# Reading a minibinder's interface with Cas1, swap by swap

The starting design was a 74-residue, three-helix minibinder set against the type II CRISPR-associated endonuclease Cas1 from an uncultured Chryseobacterium species.

Target sequence, possibly a single domain: MITRSIYIGNPAYLKLKDEQMKILCPETKSEKGSVPVEDLGLLMLDHFQITVSHQLIQKMMGSNVVVISCDAHHLPHGIMLPMYGHTEHSDRVKDQLEASEPLKKQLWKQTIECKIENQKEVLLRLGNYYEPMLDYQKNVKSGDITNMEGIAAQHYWKYLISLDFLRQRF

Starting binder sequence: SDEEDERKKLQRQRAVRLVGDLALGGAVLTPDEAREALRELKEAVIEIFPGDEDKARESFDSYVMIIGIILRSR

The two are predicted to dock like this:
């Protein structure tokens, strides 16, 4: 299946009609474009005058679409992901939200473990030196007292760049 | 200028396509293809923030983190 990655950088009204994301000009109300939601994989929103109907959001989340929101400096700043319903996973998240104070520190630990796992997966996909990330992830402690987040980030950036071009100016 | 703004928007479109290729992949990328896509992404963000290495680095870091989040979610 070929999925589309769409960037919206101008004022727009984004609405759902007939299983399509309709892109409307706010000033003229004319349709500037239409994309079947089933073909959409990634949507980036990069203008403060973009509106998105909740009906479109519901359809996109049900269709496995990722939405990225940018800040006023055009930096990717937020992400909306479909919740992949695994009953065990959903129950685990709910239990953790009702947790006592010691378990809140465990939720922070899990957040850092997830961040390190994401960084490791990027290195793995690139075929780069990722194996120490497994140790950093395993050694995350409650409250991140060993600073595994910082240590993993340093390794990640050191080994993210494997091409001579990436060793140039940055 | 209006021309510079449109050029930057084209580079943001390029960046979004590259993120989609890396994270969502309709076909499995080889490691070399992924490295090339990351190189192109770095070029795109440099063009988006010319003369601002800190913002270019922050933008690139954000895209790479987004790629990792998407890969783990799938």
């Amino acid at each position: 299946m070929i999925t589309r990655s769409i960037y919206i950088g101008n004022p727009a009204y984004l609405k759902l009609k007939d299983e399509q994301m309709k892109i409307l000009c706010p000033e003229t109300k004319s349709e500037k474009g239409s994309v079947p939601v089933e073909d959409l994989g990634l949507l980036m929103l990069d203008h403060f005058q973009i509106t998105v109907s909740h009906q479109l959001i519901q359809k996109m989340m049900g269709s496995n679409v990722v939405v990225i929101s940018c800040d006023a400096h055009h930096l990717p700043h937020g992400i909306m992901l479909p919740m992949y319903g695994h009953t065990e996973h959903s129950d685990r998240v709910k239990d953790q939200l009702e947790a006592s104070e010691p378990l809140k520190k465990q939720l922070w630990k899990q957040t850092i473990e997830c961040k390190i796992e994401n960084q490791k997966e990027v290195l793995l996909r690139l075929g780069n030196y990722y194996e120490p990330m497994l140790d950093y992830q395993k050694n995350v402690k409650s409250g991140d007292i060993t600073n595994m987040e910082g240590i993993a980030a340093q390794h990640y950036w050191k080994y993210l760049i494997s091409l001579d071009f990436l060793r140039q100016r940055f | 200028s209006d021309e510079e703004d449109e050029r930057k928007k084209l580079q943001r479109q390029r960046a979004v396509r590259l993120v989609g290729d890396l994270a969502l992949g309709g076909a499995v990328l080889t490691p070399d293809e992924a490295r090339e896509a990351l190189r192109e992404l770095k070029e795109a963000v440099i063009e988006i923030f010319p003369g601002d290495e800190d913002k270019a680095r922050e933008s690139f870091d954000s895209y790479v983190m987004i790629i990792g989040i998407i890969l783990r979610s799938r």

Every structure and binding effect described here was computed, and none was measured. Target residues are always labelled as such; all others belong to the binder.

Helix 1 lay across the target's strands, with V16 against target S5, Y7 and M44, and R12 in a salt bridge with target D46. Helix 2 reached target L126, F165 and F170. Along helix 3, Y63 rested on target M44 and P76, and I70 on target V66.

In each trial, a script made one or more swaps in the template, meaning the best design so far.

## Trial 1: I46R

Modeling suggested that, upon I46R, the binder retained its affinity. Arginine leaned on target F170 from helix 2 as isoleucine had, although the pose shifted. Its long carbon stem may have stood in for the hydrophobic side chain. The swap was not kept.

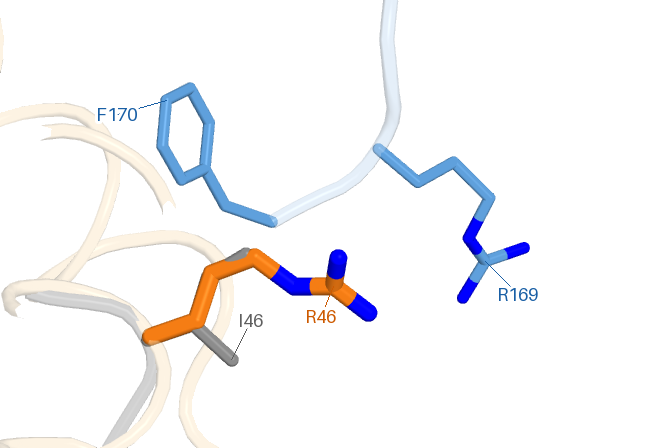
I46R beside target R169 and F170, with the old side chain gray, the new one orange and target residues blue. Dashes in these pictures mark polar contacts in a single prediction; only those that persist from model to model count as bonds in the text.

## Trial 2: A34Y

The predicted outcome of A34Y was a complex of about unchanged stability. Alanine in helix 2 had grazed target L126; in a shifted pose, tyrosine met target L107 and hydrogen-bonded to target T111. R35 lost its hydrogen bonds to the target, perhaps cancelling the gain, and the template stood.

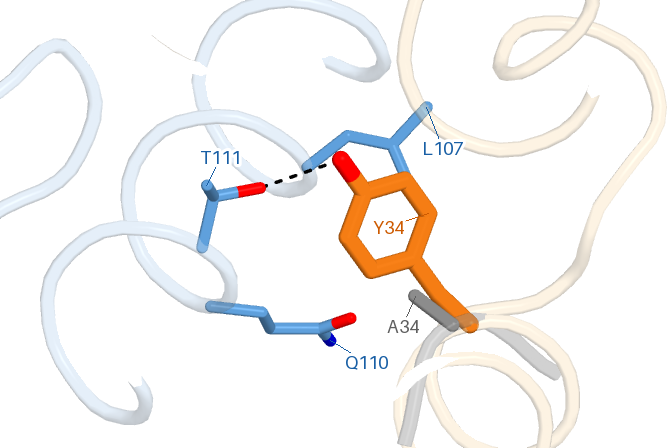
A34Y with target L107, Q110 and T111.

## Trial 3: E43R

Versus the template, E43R was predicted to bind about equally well. This helix 2 glutamate had only brushed target F165, and arginine found no lasting partner. The pose moved, but charge at so peripheral a site seemed to matter little. The swap was dropped.

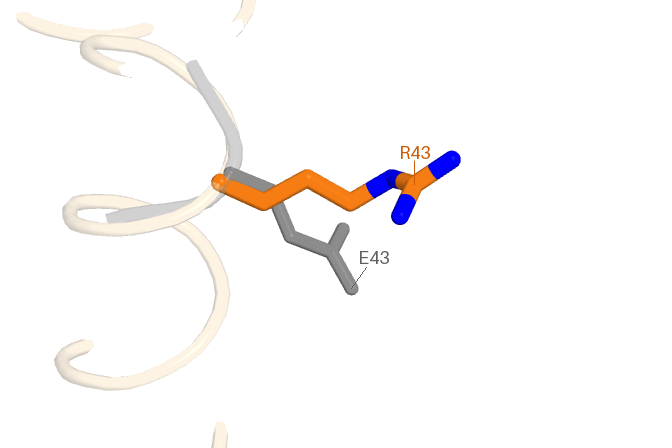
E43R, with no target residue near enough to draw.

## Trial 4: L29Y

L29Y was worth a look because it hardly moved predicted binding. Neither side chain at this loop position held on to the target, which probably explains why a bulkier ring was tolerated despite a shift in pose. The template kept its leucine.

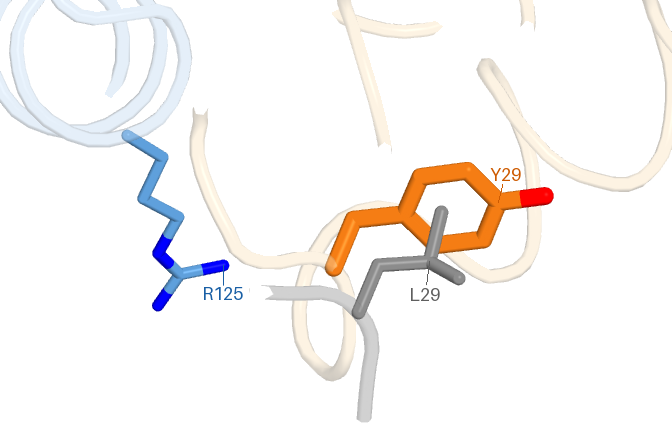
L29Y with target R125.

## Trial 5: E53D+Y63K+S73A

Modeling suggested that, upon E53D+Y63K+S73A, the binder lost much of its affinity. In helix 3, E53 had touched target F170, Y63 had covered target M44 and P76, and S73 had skimmed target L81 and Y84. The variant could not be placed reliably and was discarded. Putting charged lysine on a nonpolar patch was a plausible cause, though no swap was isolated.

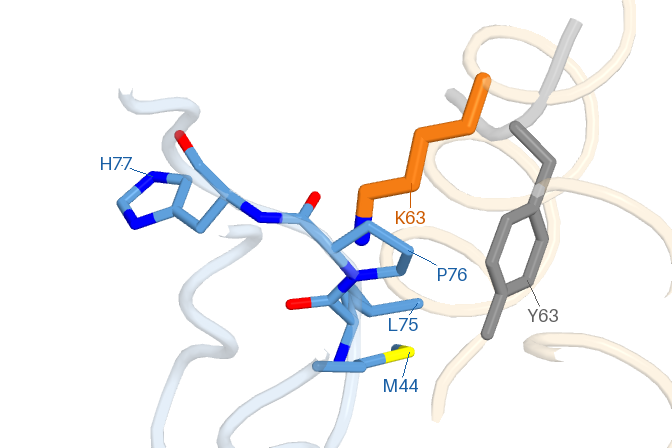
Y63K overlaid on the earlier pose, with target M44, L75, P76 and H77.

## Trial 6: I70L

The computed outcome of I70L was a complex about as stable as before. The pose shifted, but leucine sat against target V66 just as isoleucine had, suggesting that this helix 3 site accepted either hydrophobic shape. The starting design remained the template.

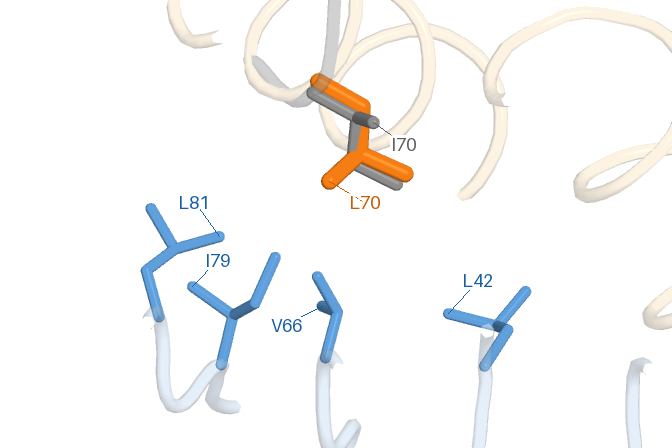
I70L among target L42, V66, I79 and L81.

## Trial 7: I46R+R57E+V64L

Versus the template, I46R+R57E+V64L was predicted to bind far better. The binder resettled, and positions 46 and 57 both left target F170. R46 had no steady partner, whereas E57 in helix 3 formed a salt bridge with target R125, touched target V122 and made a backbone hydrogen bond to target N118. Position 64 moved from target V122 and Y156 to target T111, C114 and K115. In helix 2, P31 and L38 now engaged target Q110.

An acid facing a basic residue and a longer hydrophobic side chain may together have favored this seat along the target helix, although the trial could not apportion credit. All three swaps entered the new template.

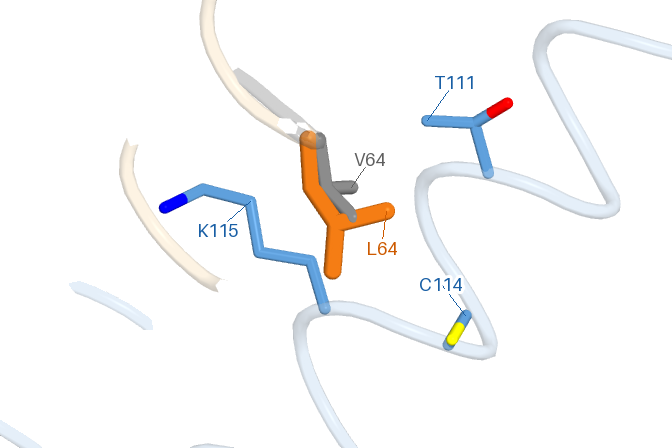
V64L with target T111, C114 and K115, the old binder overlaid on the new pose.

## Trial 8: R72A

R72A deserved attention because it severely impaired predicted binding. Arginine in helix 3 had lain against target W108. Alanine lost that contact, and neighboring L71 also let go of the tryptophan. A long side chain able to cover the aromatic ring appeared important, so R72 stayed.

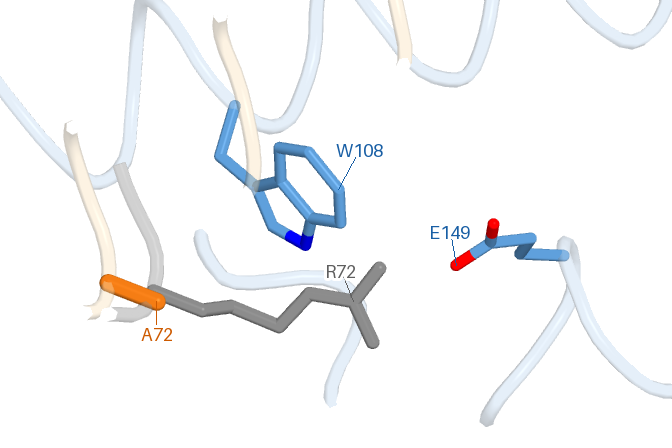
R72A with target W108 and E149.

## Trial 9: K9G+Y63E+L71Y

Upon K9G+Y63E+L71Y, modeling suggested a large loss of affinity. No dependable pose emerged, and the swaps were rejected. K9 had touched target Y7 and hydrogen-bonded to target N10, Y63 had covered target M44 and P76, and L71 had fitted against target L107 and W108. Any swap could have contributed: glycine tends to loosen helices, glutamate is costly to bury, and tyrosine can crowd a leucine's space.

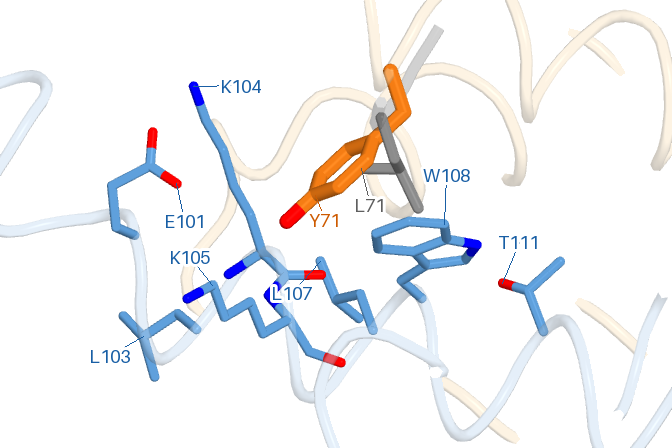
L71Y overlaid on the earlier pose, near target K104, L107, W108 and T111.

## Trial 10: Y63M

The predicted outcome of Y63M was a less stable complex. Methionine still reached target P76 but missed target M44, and K9 lost its hold on target Y7 and N10. Hydrophobicity alone seemed insufficient, perhaps because a broad ring spanned the patch better than a flexible chain. Tyrosine was retained.

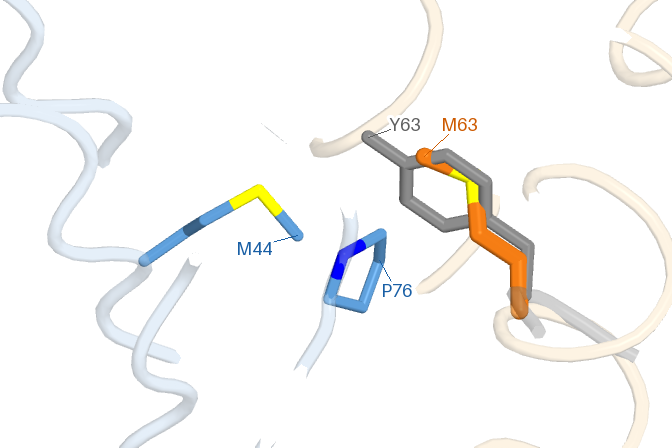
Y63M with target M44 and P76.

## Trial 11: E57R

Versus the template, E57R was expected to bind worse. Restoring the original arginine preserved contact with target N118 and V122 and added a hydrogen bond to target Y156, but removed the salt bridge with target R125. This lone reversal indicated that glutamate had contributed to the earlier gain, plausibly through its charge. E57 stayed.

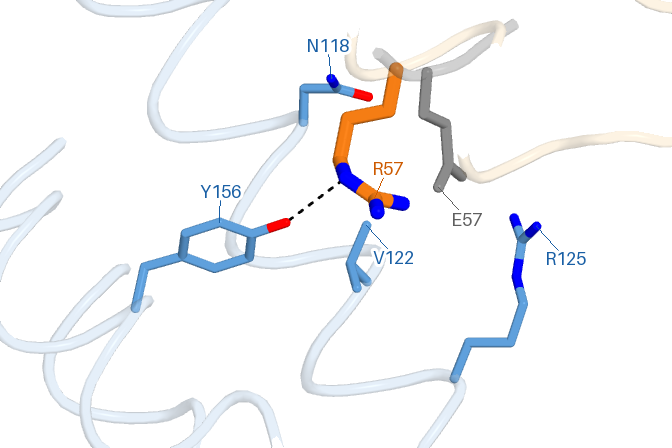
E57R with target N118, V122, R125 and Y156.

## Trial 12: L24F

L24F merited a look because it impaired predicted binding. Both side chains rested on target G41 and L42 from helix 1, so the contacts did not explain the loss. The template kept its leucine.

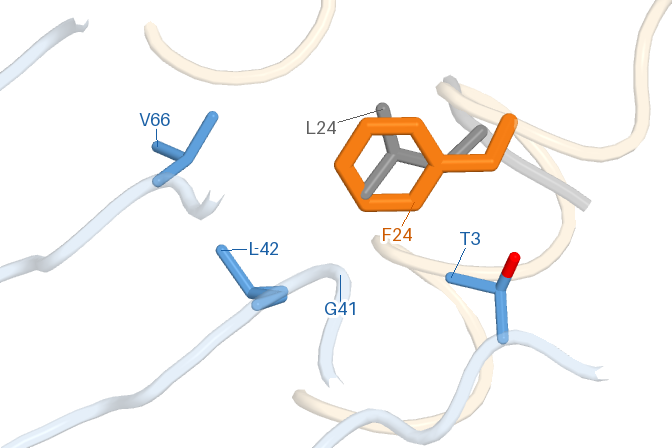
L24F with target T3, G41, L42 and V66.

## Trial 13: D61E+L64I+R72Q

Modeling suggested that, upon D61E+L64I+R72Q, the binder lost affinity. Each helix 3 position gave something up. D61 had formed a salt bridge with target K115, whereas the longer E61 merely grazed target Q119. I64 kept target T111 and K115 but lost target C114, and Q72 failed to hold target W108. A new salt bridge between R46 and target E121 apparently did not compensate. No single swap could be blamed, and none was kept.

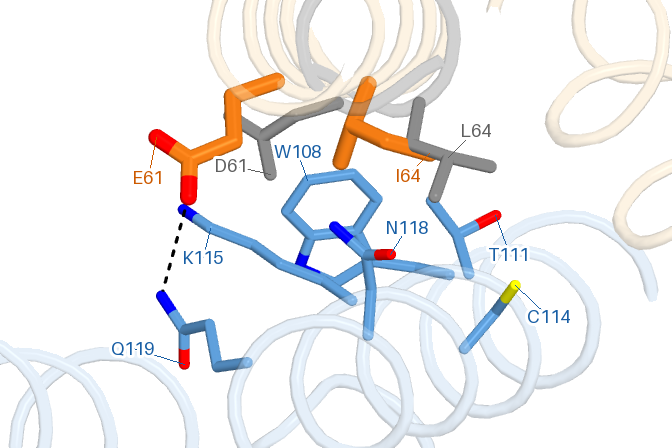
L64I and D61E with target T111, C114, K115 and Q119.

## Trial 14: Q13L+F49P+R74Q

The computed outcome of Q13L+F49P+R74Q was a greatly destabilized complex. Q13 in helix 1 had rested on target Y7, F49 in a loop on target L75, and terminal R74 had hydrogen-bonded to target N64 and K104. Proline may have distorted the loop while removing an aromatic contact, but without a trustworthy pose the cause remained open. The template stood.

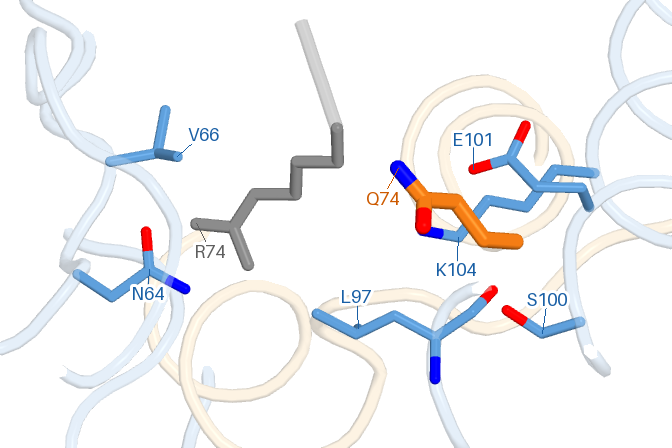
R74Q overlaid on the earlier pose, near target N64, V66, L97 and K104.

## Trial 15: V28L

Versus the template, V28L was predicted to bind about as well. This loop valine had made only glancing contact with target L103, and leucine made none that lasted, so little seemed to be at stake. The swap was not carried forward.

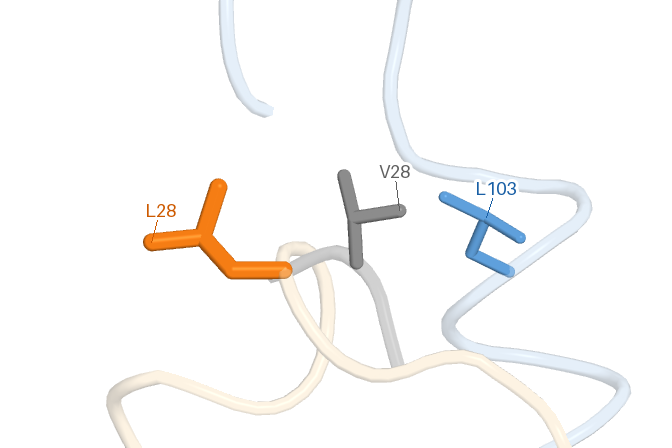
V28L with target L103.

## Trial 16: I67S

I67S was worth examining because it sharply weakened predicted binding. Isoleucine in helix 3 had pressed against target T111, and serine did not. The pose shifted, and P31 and L38 lost target Q110. A small polar side chain may have undermined the packing that positioned the helices. I67 was retained.

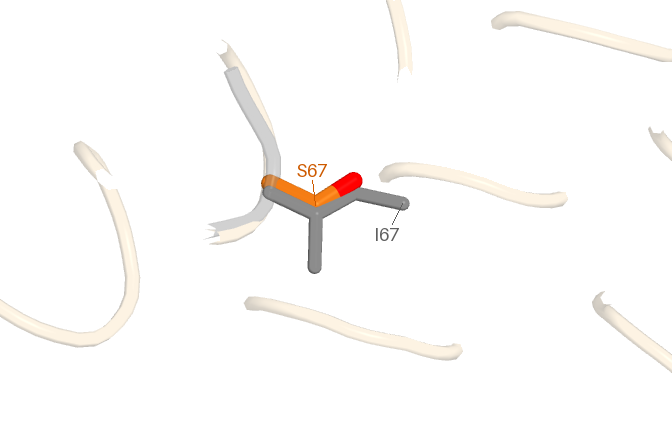
I67S, with no target residue near enough to draw.

## Trial 17: G68R

Modeling suggested that, upon G68R, the binder gained affinity. Glycine in helix 3 had scarcely reached target T111. Arginine lay against target W108 and T111, hydrogen-bonded to that threonine and formed a salt bridge with target E149. Elsewhere, R46 paired with target E121. These gains apparently outweighed the nearby positive charge of target K115 and the loss of I67's contact with target T111. Replacing glycine may also have steadied the helix. The swap was kept.

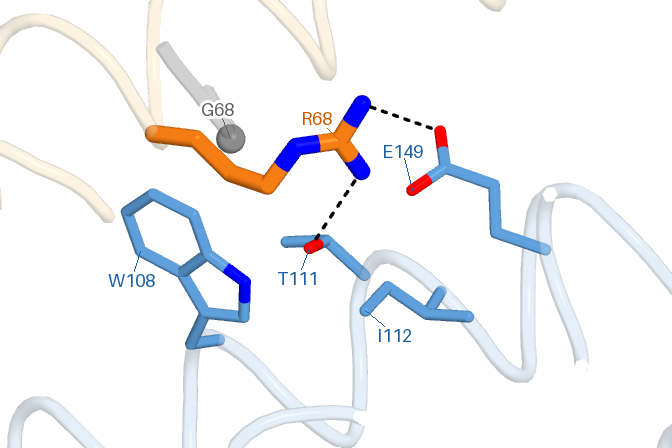
G68R with target W108, T111, I112 and E149.

## The final design: I46R+R57E+V64L+G68R

The best design overall had this sequence: SDEEDERKKLQRQRAVRLVGDLALGGAVLTPDEAREALRELKEAVREIFPGDEDKAEESFDSYLMIIRIILRSR

It was predicted to bind far better than the starting design, with a confidently modeled interface. Some partners had changed along the way: E53 now made the salt bridge with target R125, while E57 hydrogen-bonded to target Q119 and touched target Y156.

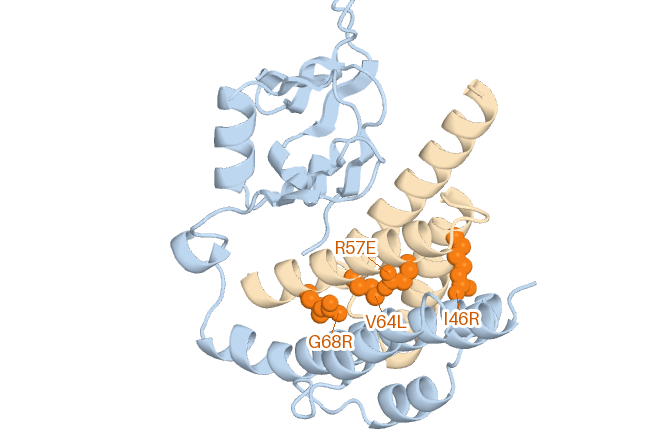
The final complex, with the target pale blue, the binder pale orange and the side chains that differ from the start as orange spheres.

## What this target wants from a binder

The predictions favored close coverage of the target helix running through W108, T111 and K115. Single swaps supported arginine at binder positions 68 and 72, both against target W108, and glutamate over arginine at 57. L64, L71 and the D61 salt bridge belonged to the same surface, but were changed only in combination. K42 and R46 supplied positive charge opposite target E121.

On the neighboring nonpolar surface, the models preferred tyrosine at 63 and leucine over phenylalanine at 24, while accepting isoleucine or leucine at 70. Helix 1 contacts around target Y7 were present in both the starting and final designs. Isoleucine was strongly favored over serine at 67, possibly as structural support.

The predictions argued against shortening R72, making position 67 small and polar, or replacing the ring at 63. Charge at 63 also looked risky, though it was tried only alongside other swaps. The swaps at peripheral positions 28, 29 and 43 offered no predicted benefit.